Engineer: The target is a DUF6966 domain-containing protein from Salmonella enterica, possibly just one domain of it: MKEKIRSTINDIIIVLQDNNERYWGNIFKEYLILLDGDYEQCIYNMKTLYGGMGSFNDLVLHKAGIPDKDENNKLDLLRHELYGLLK

The starting binder is a nanobody: QVQLVETGGGSVQAGDSLTLSCAASERISTFFIIGWYRQVPGKEREPVAALLILSGIPNYADSVEGRFTISRDNAKNTMYLRMSSLKPEDTAVYYCAASYGAAPGLGYDYWGQGTQVTVSS

A model of the two together, with the target as the first chain:
């Protein structure tokens, strides 16, 4: 379970970096550190990624000011996968 | 109940430096992220700087990068914003903020009451 979560977070970081999302990329790097230091705290804190306006779940990736269909499809799959792993 | 109290605001001239402090009632090391925001009257509060506690990675608004530095002193339960090469457009009320989780936009859990910084040309 922990290793699946780590792998999914790493894949999310790659997508975020490829789309110039420096803030969210650094947030997920912070969660990687917390995952190793305090697994249960990490899982609890990551649930806020899916709550409310402006959360990670609301993030839309853009290219030249226009939402990028392929990159958002990649992100959607990964954040749905992560959501299932945080149970 | 986390209390955050800003100090160090004031009036300075363009080109001057100023350091803001924010004292916390809880240990800074227990937060996920800390930050500084600012607000010009009639405008929305905007991010200035943020610091991820475990990694120590800072994030700065483009308008202040290279001029401002966020830091903390865990022993004193205090975070700082060191501002150099101040410009009149840096004039605002500055707020410190902290959260136990990701804090997109204005989603921080705790806020200070603000301190005024005024930069004259």
């Amino acid at each position: 379970m922990k290793e699946k979560i780590r792998s999914t977070i790493n894949d999310i970081i790659i997508v975020l970096q490829d789309n110039n999302e420096r803030y969210w990329g650094n947030i997920f790097k912070e969660y990687l550190i917390l995952l190793d230091g305090d697994y249960e705290q990490c899982i609890y804190n990551m649930k806020t990624l899916y709550g409310g306006m402006g959360s990670f779940n609301d993030l839309v990736l853009h290219k030249a000011g226009i939402p990028d269909k392929d990159e958002n499809n990649k992100l959607d799959l990964l954040r749905h996968e992560l959501y299932g792993l945080l149970k | 109940q986390v209390q955050l109290v800003e100090t160090g605001g004031g009036s300075v001239q363009a080109g001057d430096s100023l350091t803001l402090s924010c004292a916390a009632s809880e240990r800074i090391s227990t937060f996920f992220i800390i930050g500084w925001y600012r607000q010009v009257p009639g405008k929305e509060r905007e991010p200035v700087a943020a610091l991820l506690i475990l990694s120590g990675i800072p994030n700065y608004a483009d308008s202040v990068e290279g001029r401002f530095t966020i830091s903390r002193d865990n022993a004193k339960n205090t975070m700082y914003l060191r501002m150099s090469s101040l410009k009149p457009e840096d004039t605002a009320v500055y707020y410190c903020a902290a959260s136990y989780g990701a804090a997109p936009g204005l989603g921080y859990d705790y806020w200070g009451q603000g301190t005024q910084v005024t930069v004259s040309s």

Where does it sit?

Analyst: On a largely helical surface that includes target residues 22 to 34 and 44 to 49. Numbering runs sequentially along each chain, not by an antibody scheme. Binder F32 in CDR1 lies against target I27, E30 and Y31, CDR2 gathers around target E30, and CDR3 reaches from target W24 to N45. All the structures and binding outcomes here are computed, not measured.

Engineer: What happens with the binder mutations L54A and A103V? L54 in CDR2 packs against target E30, I33 and L34, while A103 in CDR3 has no steady contact.

Analyst: The variant is a poorer predicted binder. A54 keeps a backbone hydrogen bond to target E30 but loses the packing, V103 finds no partner, and binder A102 loses its backbone bond to target Y31. Uncovering a hydrophobic patch is a plausible cost, though either mutation could be responsible.

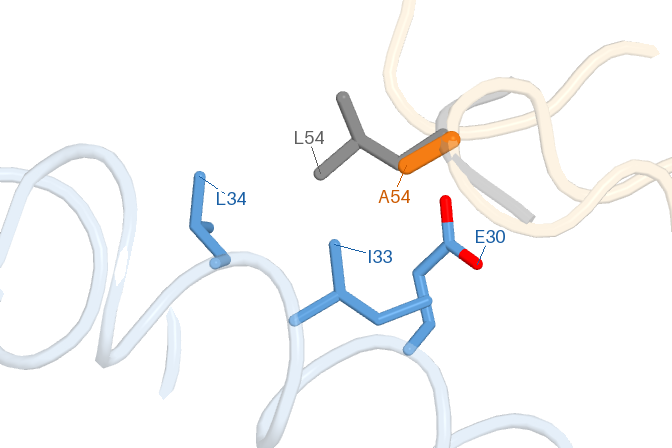
L54A beside target E30, I33 and L34, with the old side chain in gray, the new one in orange and target residues in blue. Throughout, dashed lines are the polar contacts of just the one model drawn; only those that persist from model to model count as bonds in the text.

Engineer: How about I33M with P104F? Binder I33 in CDR1 only grazes target Y23 and I27, and P104 in CDR3 rests on target W24.

Analyst: The pair is expected to help, and it becomes the running best. M33 still only grazes the target, and F104 has no steady contact. Elsewhere, binder F32 gains packing on target N45 and binder Y108 on target T48, while A102 loses its backbone bond to target Y31. Removing the rigid proline may let CDR3 settle differently, but the credit can't be divided.

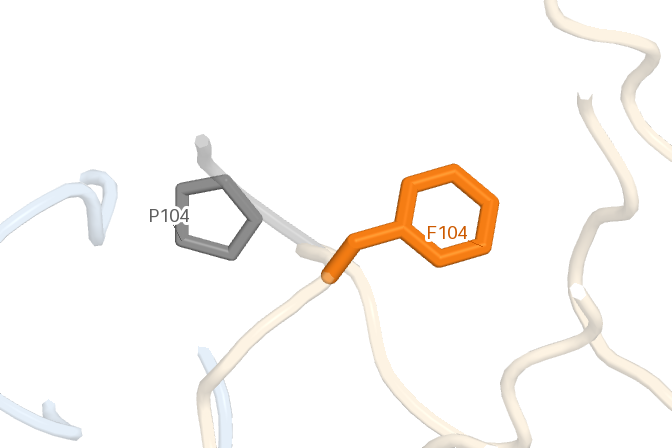
P104F, with the old binder laid onto the new pose and no target residue close enough to draw.

Engineer: Take F32I with N59F. Binder F32 now lies against target I27, E30, Y31 and N45, and N59 in CDR2 touches target Y23.

Analyst: That is strongly disfavored by the calculation. I32 reaches only target Y31 and N45, while F59 packs on target Y23 and N26. Other contacts shift, and binder framework residue E65 loses its salt bridge to target R22. Isoleucine probably can't span the surface the ring covers, although N59F may contribute.

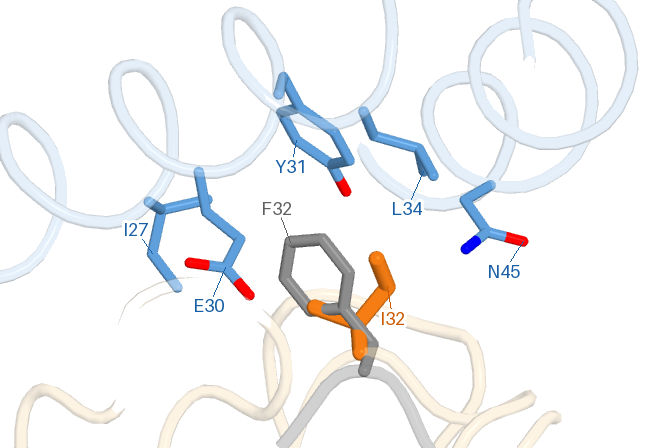
F32I with target I27, E30, Y31, L34 and N45.

Engineer: What about G101N and Y108W, both in CDR3? G101 just brushes target N45 and T48, and Y108 packs on target T48.

Analyst: Together they give a better predicted binder, and both are carried forward. N101 hydrogen-bonds to target Y31, T48 and the backbone of N45, and packs on N45. W108 merely skims target Y23. Among other shifts, binder M33 and A103 engage that tyrosine, while A102 gives up a backbone bond to target T48. Filling the space beside the glycine looks useful, but neither mutation is isolated.

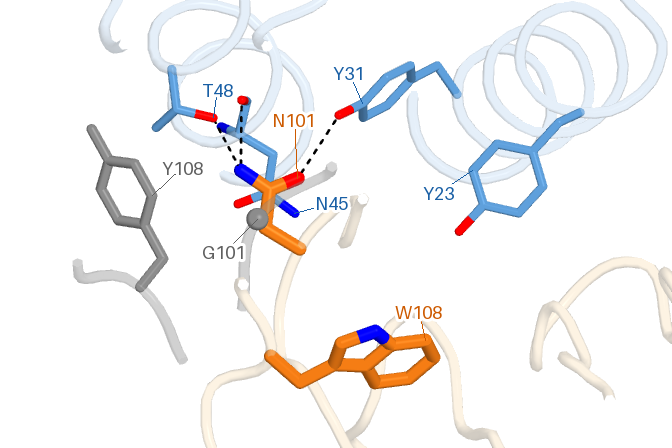
G101N and Y108W with target Y23, Y31, N45 and T48.

Engineer: And Y100K? This CDR3 tyrosine makes a backbone hydrogen bond to target N45.

Analyst: The calculation is essentially indifferent, so Y100 stays. Lysine makes the same bond, which suggests the main chain does the work here.

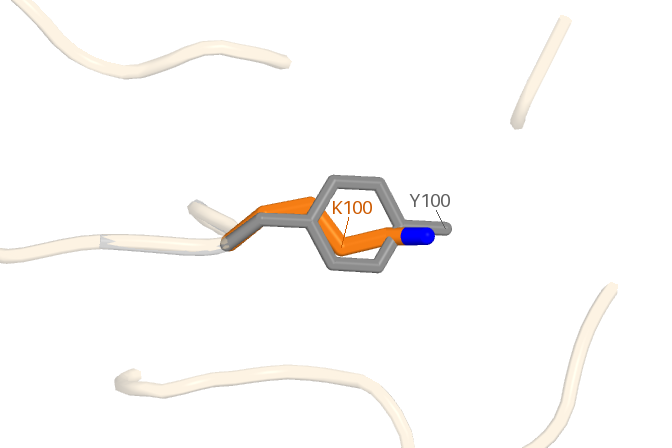
Y100K, with no target residue near enough to draw.

Engineer: What does I53L do? Binder I53 in CDR2 bonds to target E30 through its backbone.

Analyst: It is expected neither to help nor to hurt, and I53 stays. The bond persists, and leucine is similar in size and hydrophobicity, so it probably supports the loop equally well.

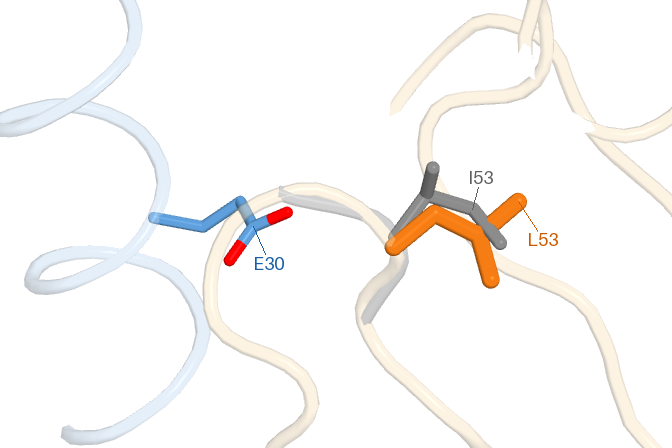
I53L with target E30.

Engineer: Consider N101V. The asparagine has those hydrogen bonds to target Y31, N45 and T48.

Analyst: Valine is favored by the calculation and joins the running best. The hydrogen bonds disappear, and V101 packs on target N45 and T48. A compact nonpolar group may fit better here. A polar side chain must shed water to bind, so its hydrogen bonds don't always bring a net gain.

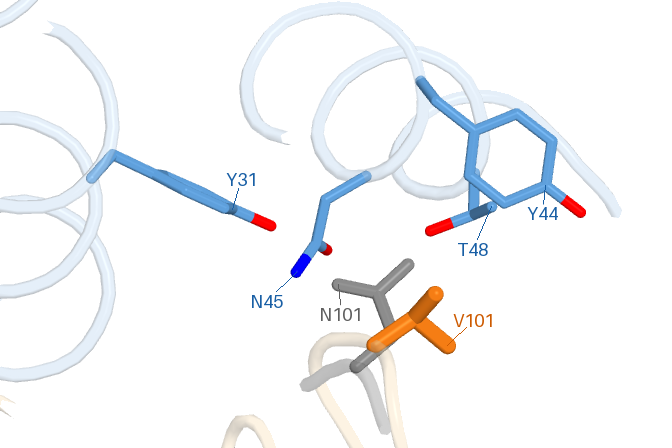
N101V with target Y31, Y44, N45 and T48.

Engineer: How do F32V and S55D fare? Binder F32 covers target I27, E30, Y31, L34 and N45. Binder S55 in CDR2 hydrogen-bonds to target E30 through both backbone and side chain.

Analyst: They are expected to hurt badly. No reliable pose emerges, so there are no new contacts to read. Valine is much smaller than phenylalanine, and aspartate would put a negative charge beside a glutamate. Either could be the cause.

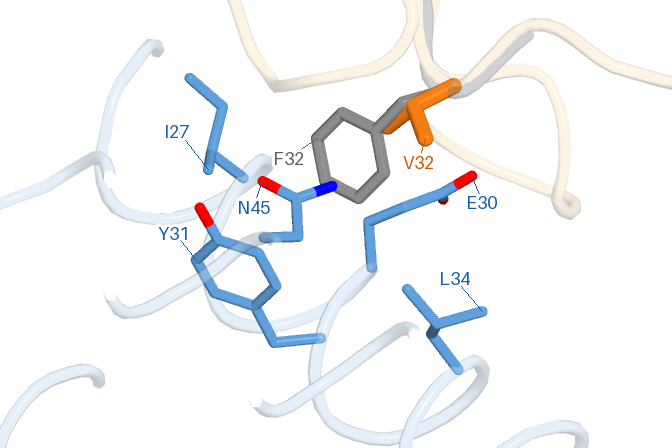
F32V laid onto the earlier design's pose, with target I27, E30, Y31, L34 and N45.

Engineer: Suppose binder I53, with its backbone bond to target E30, is changed by I53D.

Analyst: The result is a far poorer predicted binder. The backbone bond survives, so the contacts don't explain it. Since leucine is tolerated, the loop may need hydrophobic support here, or the new charge may repel target E30.

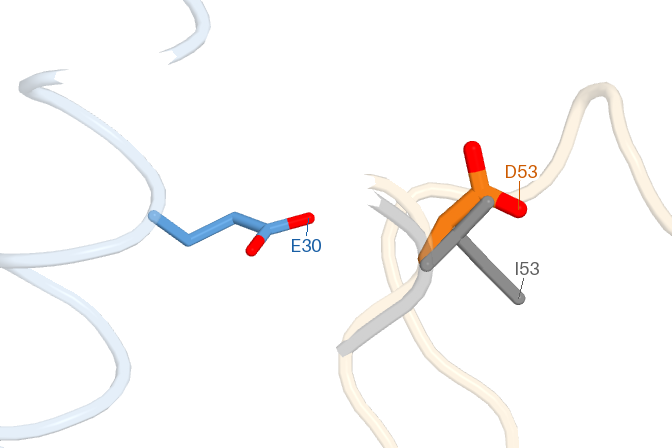
I53D with target E30.

Engineer: What of I34V? This binder residue in CDR1 has no steady contact with the target.

Analyst: It is about as good a predicted binder as the running best, which keeps I34. Valine makes no steady contact either, and the nanobody seems to tolerate losing a carbon there.

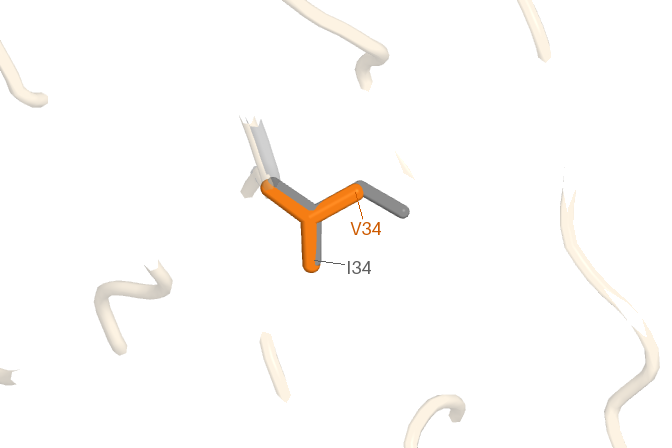
I34V, with no target residue within drawing range.

Engineer: And A102Y in CDR3? The alanine packs on target I27 and makes a backbone bond to target N45.

Analyst: The calculation disfavors it. Y102 keeps those contacts, adds packing on target Y23 and W24, and hydrogen-bonds to Y23. But binder M33 loses target Y23, N59 loses its hydrogen bond to target N26, and E65 loses target R22. The ring seems to win its own contacts by displacing others.

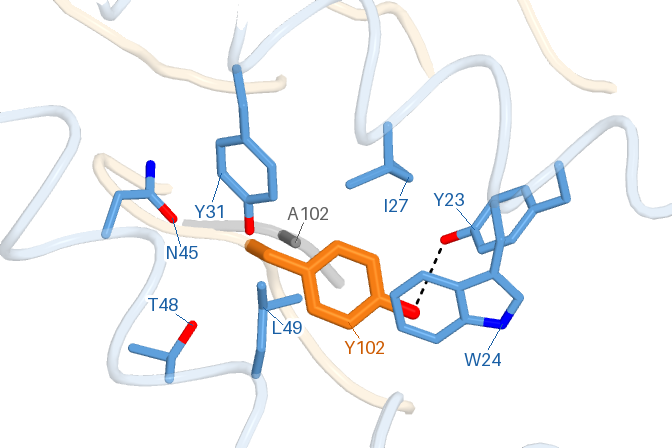
A102Y with target Y23, W24, I27, Y31, N45, T48 and L49.

Engineer: What about L52I with L54R, both in CDR2? L52 packs on target N26, I27 and E30. L54 covers target E30, I33 and L34 and bonds to E30 through its backbone.

Analyst: This variant is heavily disfavored by the calculation. I52 keeps the same partners, and R54 forms a salt bridge with target E30 but no longer reaches target L34. Binder positions 53, 54 and 55 all lose their backbone bonds to E30, and F32 loses target L34. The salt bridge apparently can't replace that arrangement, though I can't say which mutation disrupts it.

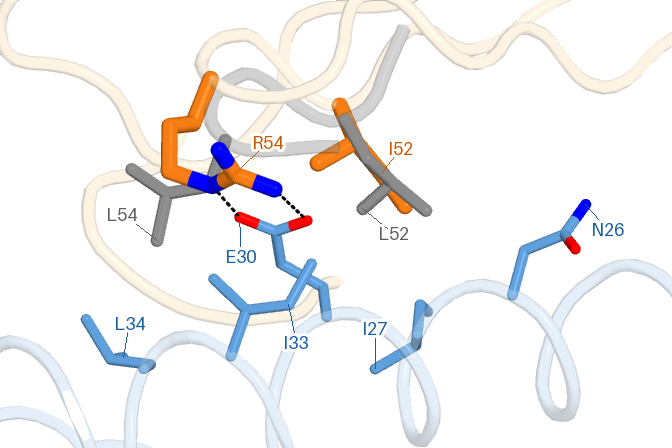
L52I and L54R with target N26, I27, E30, I33 and L34.

Engineer: Now L54H with V101Y. Binder L54 has those same contacts, and V101 sits against target N45 and T48.

Analyst: These mutations are expected to hurt. H54 keeps the backbone bond and adds a hydrogen bond to target E30, but loses target I33 and L34. Y101 extends its packing to target Y44, and binder I57 picks up target K29. Lost hydrophobic cover at 54 would echo the alanine variant, but the bulky tyrosine may also be at fault.

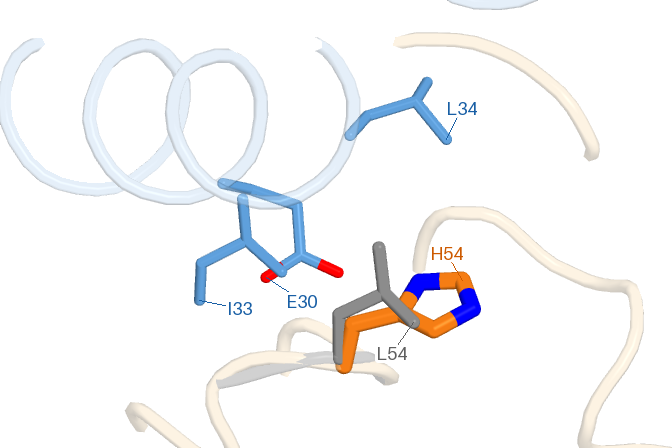
L54H with target E30, I33 and L34.

Engineer: What does N59D change? Binder N59 packs on target Y23 and hydrogen-bonds to target N26.

Analyst: It is neither favored nor disfavored by the calculation, so N59 remains. D59 keeps Y23, drops the N26 bond and forms a salt bridge with target R22, while binder E65 loses its own. The arginine appears simply to trade partners.

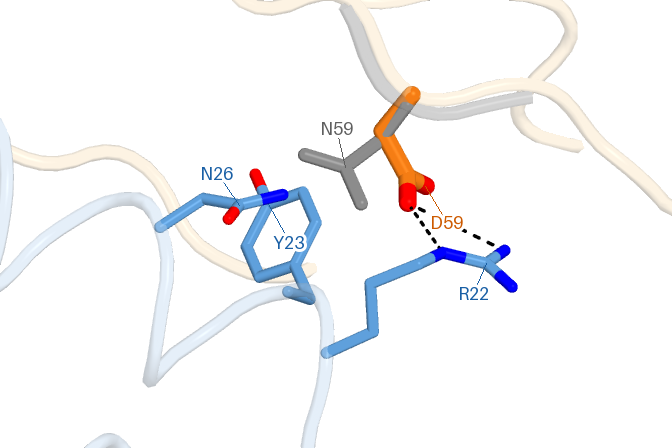
N59D with target R22, Y23 and N26.

Engineer: How about L52Q with P58M? Binder L52 lies on target N26, I27 and E30, and P58 in CDR2 only brushes target N26.

Analyst: That makes a much poorer predicted binder. Q52 hydrogen-bonds to target E30 and the backbone of N26 but loses I27, and M58 has no steady contact. Binder M33 and N59 come off target Y23, and the E65 salt bridge goes. A polar group may suit this spot badly, or the proline may be needed to shape the loop.

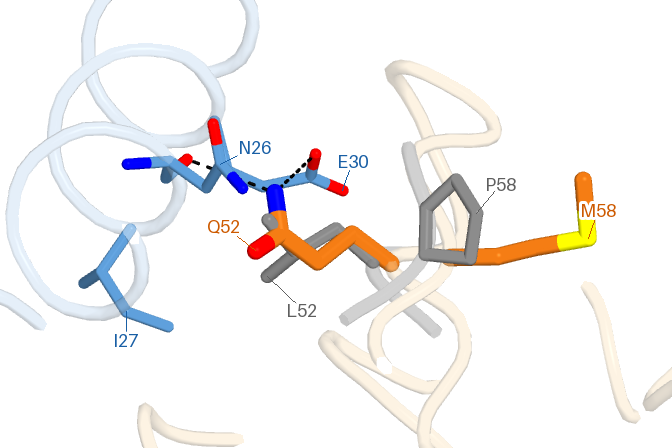
L52Q and P58M with target N26, I27 and E30.

Engineer: And A103F? Binder A103 now makes a backbone hydrogen bond to target Y23.

Analyst: It is expected to hurt a great deal. That bond holds, but neighboring F104 shifts, leaving target S55, packing on target Y23 and forming a backbone bond with target G54. The added bulk may push CDR3 into a less suitable shape.

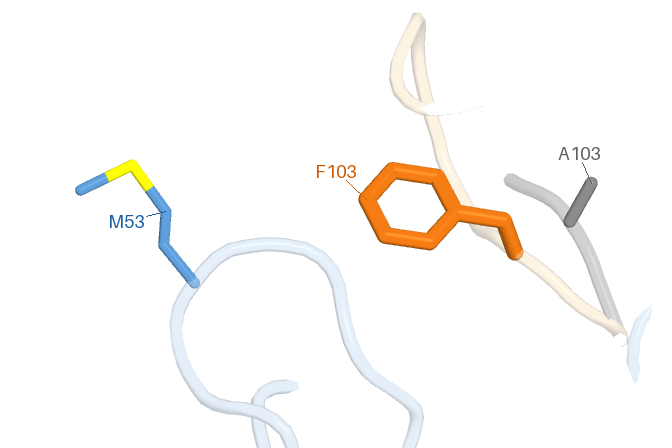
A103F with target M53.

Engineer: What about A103I, at the same alanine with its bond to target Y23?

Analyst: Isoleucine is disfavored by the calculation, though less severely than phenylalanine. The backbone bond stays, while binder F104 loses target S55 and E65 loses target R22. Along with the earlier variant containing valine, this suggests there is little use for anything larger than alanine.

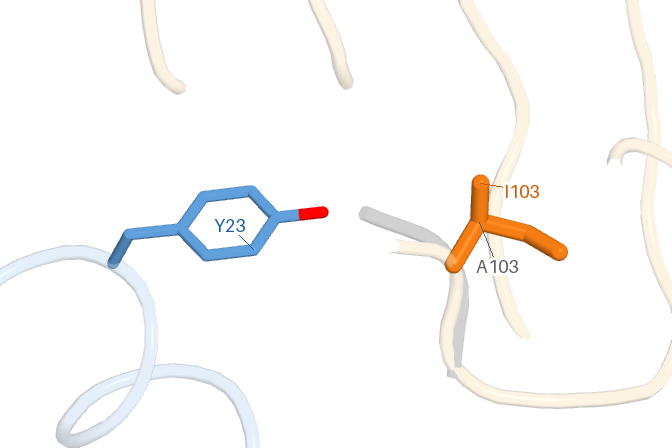
A103I with target Y23.

Engineer: Take F32I with S55R. Binder F32 spans target I27, E30, Y31, L34 and N45, and binder S55 hydrogen-bonds to target E30.

Analyst: The variant is a far poorer predicted binder, and its placement is too uncertain to give contacts. Arginine complements glutamate in charge but may be too long here. Every variant lacking F32 fares very badly, which points to the ring, although each carries a second mutation.

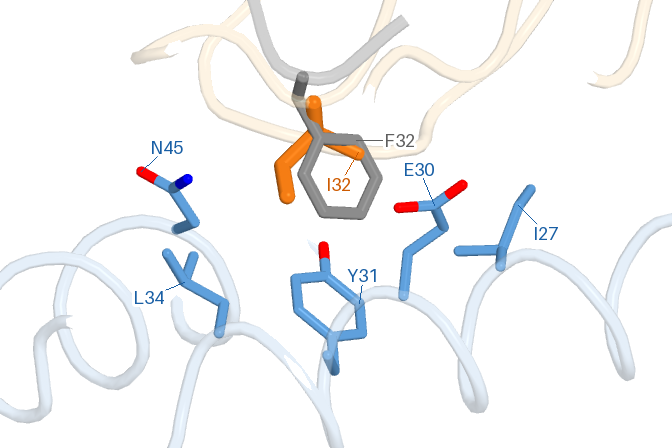
F32I shown with target I27, E30, Y31, L34 and N45.

Engineer: And I57L? Binder I57 in CDR2 packs on target N26.

Analyst: Predicted binding is about unchanged, so I57 stays. Leucine keeps N26 and also reaches target K29, a contact that seems to add little.

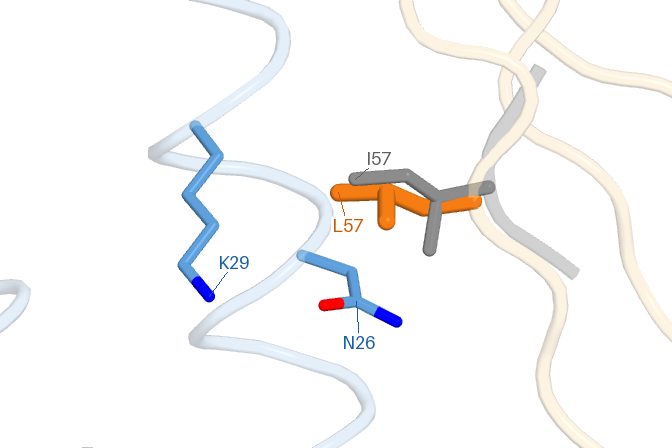
I57L with target N26 and K29.

Engineer: Which design is best overall?

Analyst: The one carrying I33M, G101V, P104F and Y108W. It is a far better predicted binder than the start, and its interface is modelled with confidence. Its sequence is: QVQLVETGGGSVQAGDSLTLSCAASERISTFFMIGWYRQVPGKEREPVAALLILSGIPNYADSVEGRFTISRDNAKNTMYLRMSSLKPEDTAVYYCAASYVAAFGLGWDYWGQGTQVTVSS

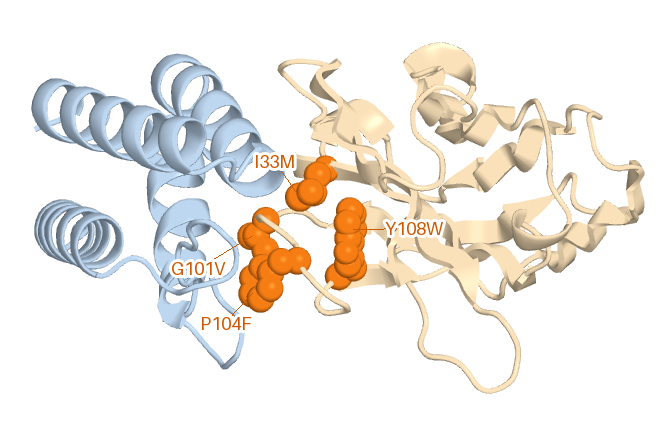
The whole final complex, with the target in pale blue, the binder in pale orange and side chains that differ from the start as orange spheres.

Engineer: So what does this target want from a binder?

Analyst: The predictions favor a CDR2 that holds target E30 through the backbone of binder residues 53 to 55 and the small hydroxyl side chain of S55. Position 53 suits isoleucine or leucine. They also appear to favor broad nonpolar cover, with binder F32 across target I27, Y31 and L34, L52 on target I27, and L54 on target I33 and L34, though that evidence comes from paired mutations.

In CDR3, they favor compact side chains: valine at 101 against target N45 and T48, and alanines at 102 and 103, whose backbones bond to target N45 and Y23. In the best design, binder F104 rests on target W24, G54 and S55, binder M33 and N59 pack on target Y23, and binder E65 pairs with target R22. Binder positions 34, 57, 59 and 100 tolerate the substitutions tried.

On these predictions, avoid aspartate at 53 and bulk at 102 or 103, and be wary of shrinking F32 or trading nonpolar packing for extra hydrogen bonds or salt bridges.